Q: The target is CcbP, a calcium-binding protein from Anabaena.

Target sequence: MEIIVDAYGPEEQAIGWYCYLENNLQFPFSARYIDRRPRSGCDIVREVTVTGLAELEECEAEIYVLIDWDGDPLPVPLRKVDPFTTDEKTLEAVGDWHYWVDQGYGYT

Starting binder: SDNAIKKALKEIPAEELGKFLVENLEDIINDLEKYKKLPLADKAEDIFANAKKRAKKDKKAKKLLKKLLSRAILKFPDDSDIFVEFAFAMAAN

In silico complex, binder last:
């Protein structure tokens, strides 16, 4: 993984991740949005189409992507988006982000 | 106080729903942490559900509600699941 990690502060890491994802995600792509609801006791899975990244300024704490929501963009956290596409760049880039978040490295 | 909100939501004509959403839901979304600590916080979901029912009759109110939900997701990331659930429920109907 060639993502900038320990050499930079949170702002530079956020910009680096945003640029990496912007360059490697192939929009649009199909995905599942996974809502882990502790109150309900089970995950809710919804099929979505991811159409873009949110603005850089909106990704200060974590990466948000835009999904098609009845003809309008809706921002959702990329950590809850599981792509099912054949595009290897998209699969690898989302997987890299999930690994980063799962390690607890987040820049928040 | 939550009776007053519920009554207002039930009695508002469709044309005024957009104004109510701007004046009340925007404040609730902008200060959701504050409202979660009050008895009215338990009623936030009822407020969104009632606003959703009225927005089905008024496209301007629907567009405004979509914008407010998008802002809430970004402003309150720890509670984003609640707002995303509302967004999907709104689209399903």
């Amino acid at each position: 993984m060639e993502i900038i990690v320990d050499a930079y502060g949170p702002e530079e890491q956020a910009i680096g991740w945003y640029c990496y994802l912007e360059n490697n995600l192939q929009f649009p792509f199909s995905a599942r949005y996974i809502d882990r609801r502790p109150r309900s006791g089970c995950d809710i899975v919804r099929e979505v189409t991811v159409t873009g990244l949110a603005e850089l300024e909106e990704c200060e704490a974590e990466i948000y992507v835009l999904i098609d929501w009845d003809g309008d963009p809706l921002p959702v956290p990329l950590r809850k988006v599981d792509p099912f596409t054949t595009d290897e760049k998209t699969l690898e880039a989302v997987g890299d982000w999930h690994y980063w978040v799962d390690q607890g490295y987040g820049y928040t | 106080s939550d009776n007053a909100i519920k009554k207002a939501l039930k009695e508002i004509p469709a044309e005024e729903l957009g104004k109510f959403l701007v004046e009340n839901l925007e404040d609730i979304i902008n200060d959701l942490e504050k409202y979660k600590k009050l008895p009215l916080a338990d009623k936030a979901e009822d407020i969104f559900a009632n606003a959703k029912k009225r927005a089905k009759k008024d496209k301007k109110a629907k567009k405004l509600l979509k914008k407010l939900l998008s802002r809430a997701i970004l402003k309150f990331p720890d509670d984003s699941d609640i707002f995303v659930e509302f967004a999907f429920a709104m689209a399903a109907n």

A: All structures here are models, and the changes in binding are computed estimates that no experiment has checked.

Q: What happens when the binder takes A72->F, I82->V and V84->I?

A: Predicted binding is improved, and this mutant becomes the working design. I84, on helix 6, meets target Y33 and V76 as valine did, perhaps filling that hydrophobic spot better. V82 grazes target P38, while position 72 has no lasting contact before or after. No single replacement can be credited.

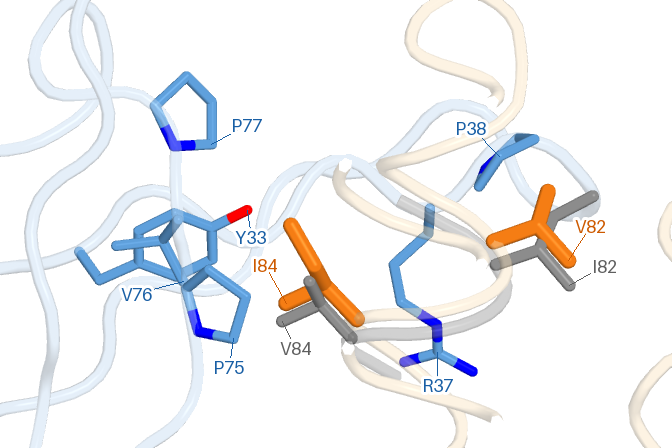
V84->I and I82->V are shown with target Y33, P38 and V76, with old side chains gray, new ones orange and the target blue. In every panel, a dashed line is a polar contact in that particular model; the text follows the consensus of the predictions, so the two can differ.

Q: How does it respond to K66->E and A87->S?

A: The predicted effect is negative. Binder K66, on helix 5, forms a salt bridge with target D72 and a hydrogen bond to the backbone of target W69. Glutamate loses both and brings negative charge near target D70 and D72, a likely source of repulsion. S87 keeps alanine's contacts.

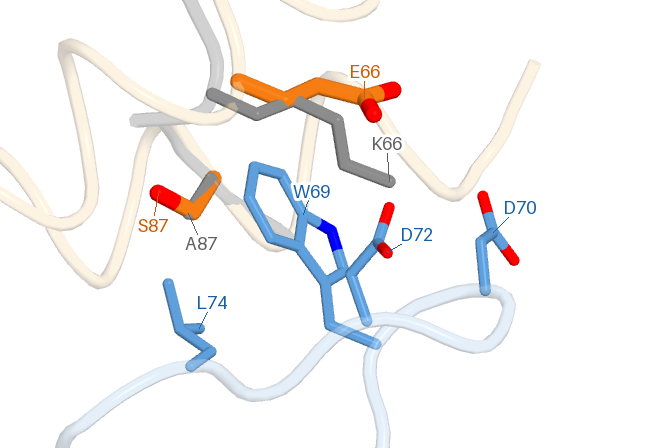
K66->E and A87->S are shown with target W69, D70, D72 and L74.

Q: What about K66->Q, S70->P and I84->L?

A: Predicted binding is reduced. Q66 still rests on target W69 but lacks lysine's salt bridge, and L84 trades target Y33 and V76 for target L74. P70 adds contact with target W69, though proline may strain helix 5.

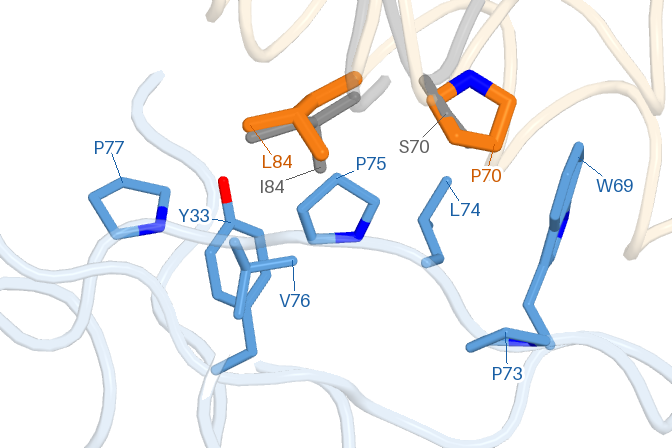
I84->L and S70->P are shown with target Y33, W69, L74, P75 and V76.

Q: And K66->L with V82->T and E85->I?

A: This mutant comes out behind in the prediction. L66 touches target D72 without pairing with its charge, and T82 loses the light touch on target P38. I85 lies against target D35, giving up glutamate's salt bridges to target R37 and R39. Losing charge pairs on both helices is a plausible cause.

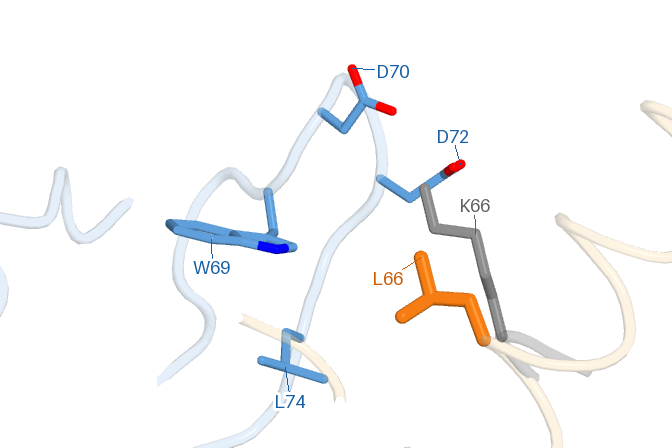
K66->L is shown with target W69, D70 and D72.

Q: What do A41->G and K52->F do?

A: The modelled interface improves, and both are carried forward. Neither binder position, 41 in a loop or 52 on helix 4, steadily touches the target before or after. Elsewhere, binder K62 pairs with target D70 and binder D81 hydrogen-bonds to target Y33, so the benefit may be indirect.

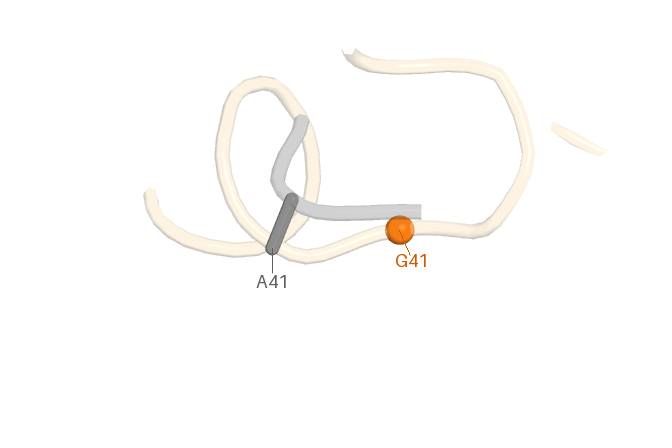
A41->G is shown with the old binder laid onto the new pose and no target residue near enough to draw.

Q: How do L69->D, L74->A and I84->F fare?

A: Predicted binding is much weaker. In the working design, binder L69 lies on target W69, binder L74 on target E58, Y64 and P75, and binder I84 on target Y33 and V76. The mutant has no reliable placement, so its contacts are unknown. Adding charge, removing bulk and inserting a ring could each disturb this packing.

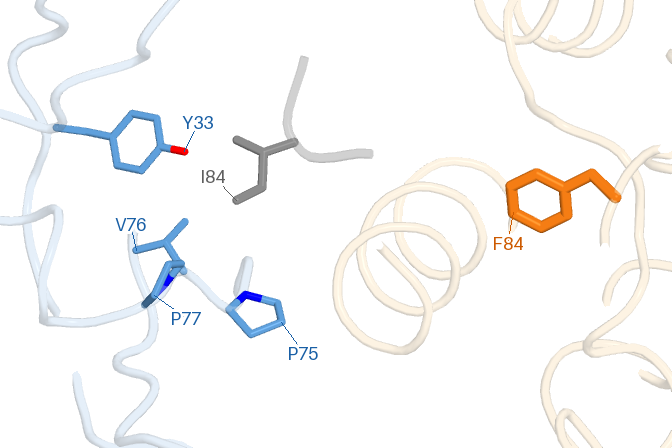
I84->F is shown near target Y33 and V76, with the mutant laid onto the earlier design's pose.

Q: What follows from K66->Y, E85->M and F88->V?

A: The modelled interface deteriorates sharply. Y66 keeps only the contact with target W69. M85 spreads over target Y33, D35, R37 and I44 but cannot form glutamate's salt bridge. Binder F88 reaches target Y33, R46 and I67, whereas the smaller valine reaches only R46, probably leaving a gap.

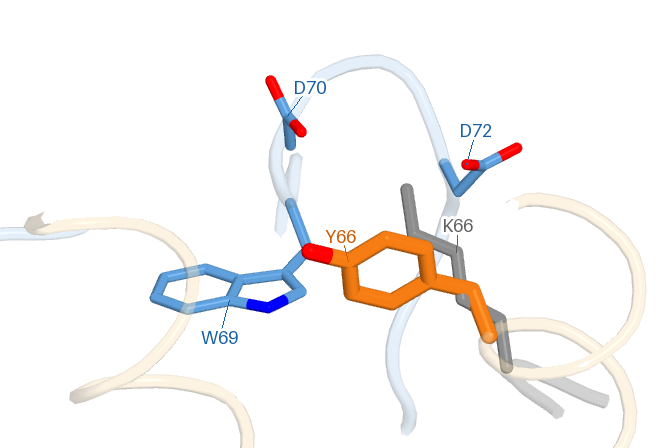
K66->Y is shown with target W69, D70 and D72.

Q: What is the result of A49->K and L74->I?

A: Predicted binding is weaker. Binder position 49 stays clear of the target, and I74 meets target E58, Y64 and P75 just as leucine does. Polar links elsewhere drop out, including binder E85 to target R37. Isoleucine's branching may fit less well, but the contacts do not settle the cause.

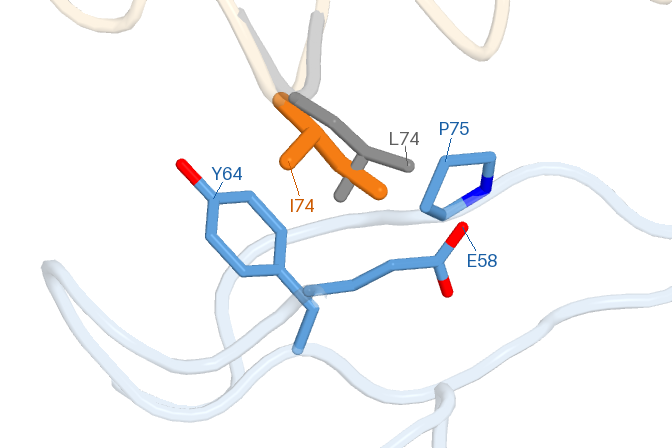
L74->I is shown with target E58, Y64 and P75.

Q: Suppose the binder takes I84->R and E85->D?

A: The predicted effect is negative. R84 keeps touching target V76 and hydrogen-bonds to target Y33, but brings positive charge close to target K80. D85 retains the salt bridge to target R37 while sitting near the acidic target D35. Either pairing of like charges could be costly.

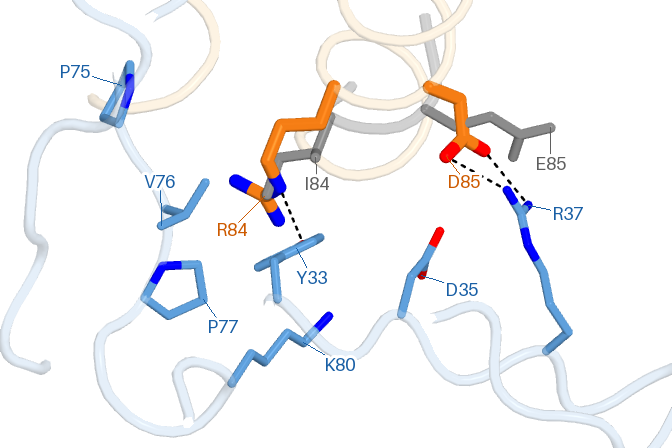
I84->R and E85->D are shown with target Y33, D35, R37, V76 and K80.

Q: What about K10->E, I29->Q and D58->S?

A: The mutant falls behind in the prediction. These binder positions, on helix 1, helix 2 and a loop, have no persistent target contact in either form. Salt bridges to target D70 and R37 disappear elsewhere, for reasons the contacts leave unexplained.

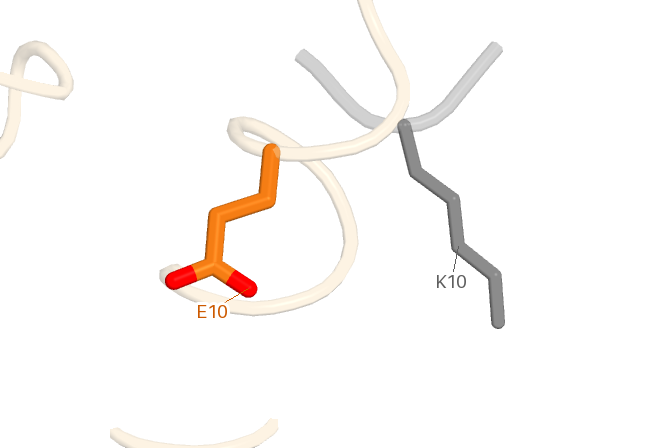
K10->E is shown with no target residue near enough to draw.

Q: What does F86->M do alone?

A: Predicted binding is stronger, and M86 joins the working design. Neither side chain at this helix 6 position steadily touches the target, yet the surroundings rearrange. Binder P39 and G41 gain backbone hydrogen bonds to target R39. Binder D81 turns from target Y33 and D35 to R36, and binder E85 exchanges its salt bridge with target R37 for hydrogen bonds to target R39 and S40. Flexible methionine may let the binder settle differently against this loop.

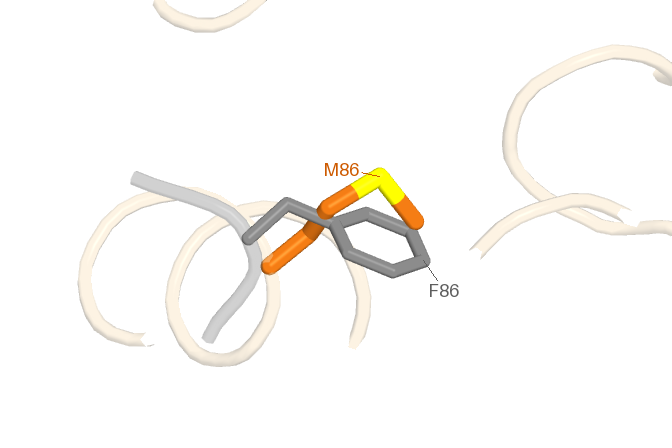
F86->M is shown with no target residue near enough to draw.

Q: And I84->K alone?

A: Predicted binding is greatly reduced. Lysine touches target Y33 and V76, as isoleucine does, and adds target P77, but it places a charge on a largely nonpolar patch. The backbone bonds to target R39 also vanish. With the leucine, phenylalanine and arginine mutants, this suggests a preference for a compact, beta-branched hydrophobic residue, although only lysine is tested alone.

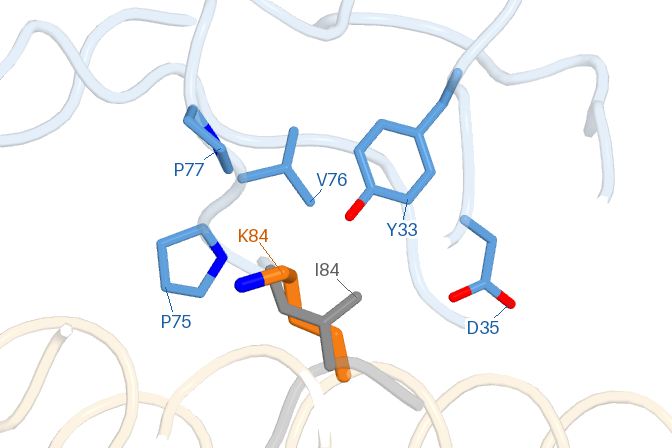
I84->K is shown with target Y33, V76 and P77.

Q: How do L32->P, E45->A and D46->E turn out?

A: The modelled interface deteriorates. None of these binder positions holds a target contact, old or new. However, binder P39 and G41 lose their bonds to target R39. Proline in helix 3 might distort that stretch, though its part cannot be separated from the helix 4 replacements.

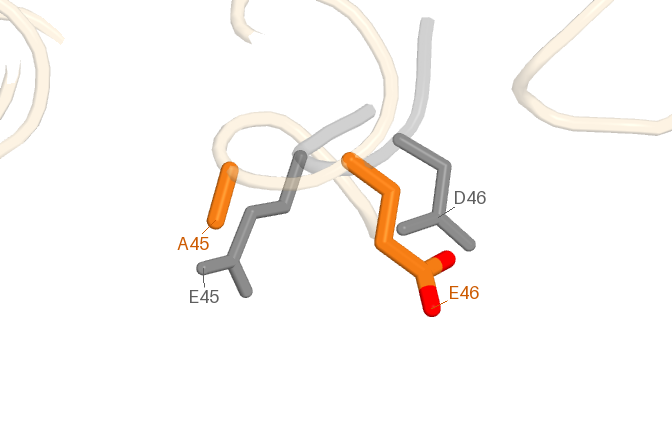
E45->A and D46->E are shown with no target residue near enough to draw.

Q: What happens with I73->V?

A: The predicted effect is strongly negative. Binder I73, on helix 5, spans target Y64, L74 and P75, while valine, one carbon smaller, reaches only P75. The bonds to target R39 are lost too, as is binder P77's contact with target A61. Isoleucine's extra reach appears to help seat the binder.

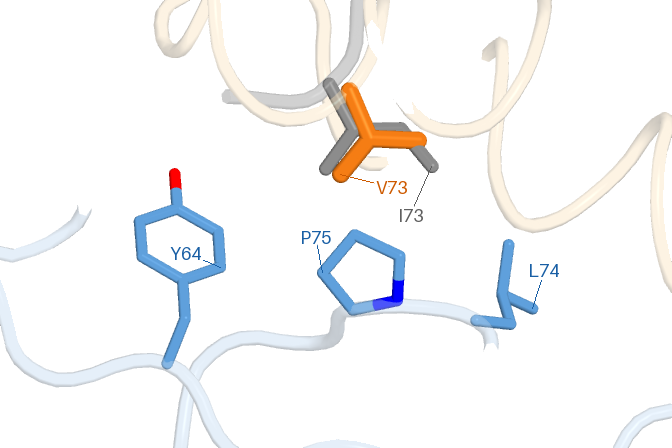
I73->V is shown with target Y64, L74 and P75.

Q: What about K66->R, L69->Y and E85->L?

A: This mutant comes out far behind in the prediction. No dependable binding arrangement emerges, so any explanation is tentative. Arginine preserves the charge that pairs with target D72 but changes the shape, tyrosine may crowd target W69, and leucine cannot supply glutamate's side-chain hydrogen bonds to the target loop.

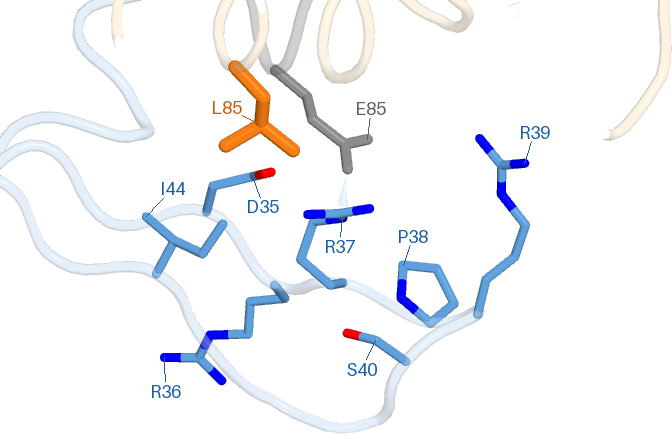
E85->L is shown with target R37, P38, R39 and S40.

Q: And K66->I, S70->I and L74->Y?

A: Predicted binding is much weaker. I66 stays on target W69 but loses the salt bridge to target D72, and I70 touches target P75 as serine did. Y74 keeps leucine's partners and adds target A54. The binder shifts, perhaps to accommodate the added bulk, gaining a salt bridge from its R71 to target E58 but losing the backbone bonds to target R39.

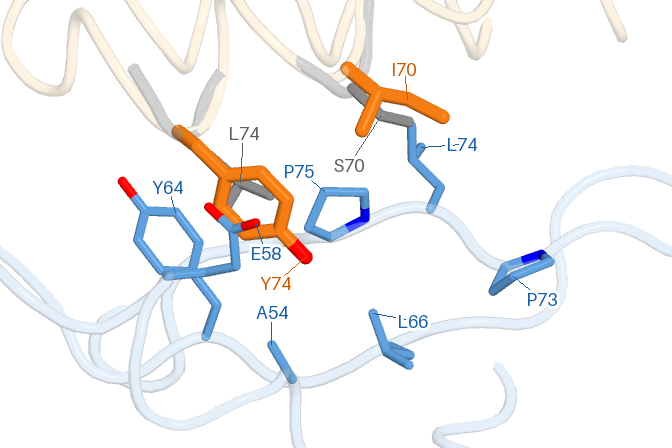
L74->Y and S70->I are shown with target A54, E58, Y64 and P75.

Q: Which design is best overall?

A: The one carrying A41->G, K52->F, A72->F, I82->V, V84->I and F86->M. Its predicted binding is greatly improved over the start, and its interface is modelled with confidence.

Final binder: SDNAIKKALKEIPAEELGKFLVENLEDIINDLEKYKKLPLGDKAEDIFANAFKRAKKDKKAKKLLKKLLSRFILKFPDDSDVFIEMAFAMAAN

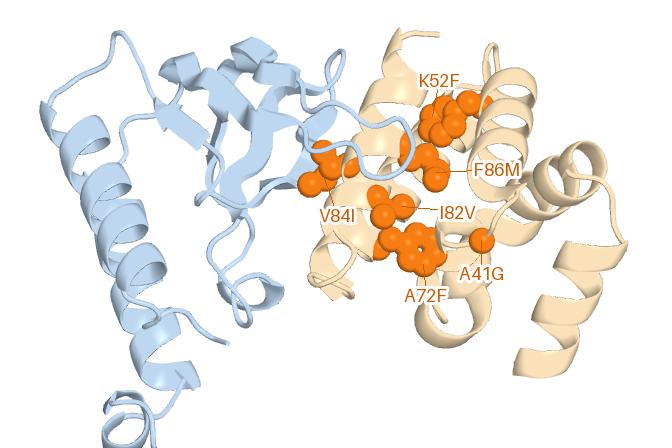
The final complex is shown with the target pale blue, the binder pale orange and side chains that differ from the start as orange spheres.

Q: What does this target want from a binder?

A: The predictions favor closely fitted hydrophobic side chains on helices 5 and 6. Binder L69 and A87 lie against target W69, binder I73 and L74 cover target Y64 and P75, binder I84 sits on target Y33 and V76, and binder F88 supplies a broad ring against target Y33, R46 and I67. The evidence is clearest at 73 and 84, where single replacements carry large predicted penalties.

Around this core, they favor lysine at binder 66 beside target D72, and acidic D81 and E85 facing the target's arginine-rich loop. Methionine at binder 86 helps without steady contact, and accompanies new backbone bonds to target R39.

They argue against shortening I73 or placing positive charge at 84. Replacing binder K66, L69, L74, E85 or F88 also looks unfavorable, though those positions change only alongside others.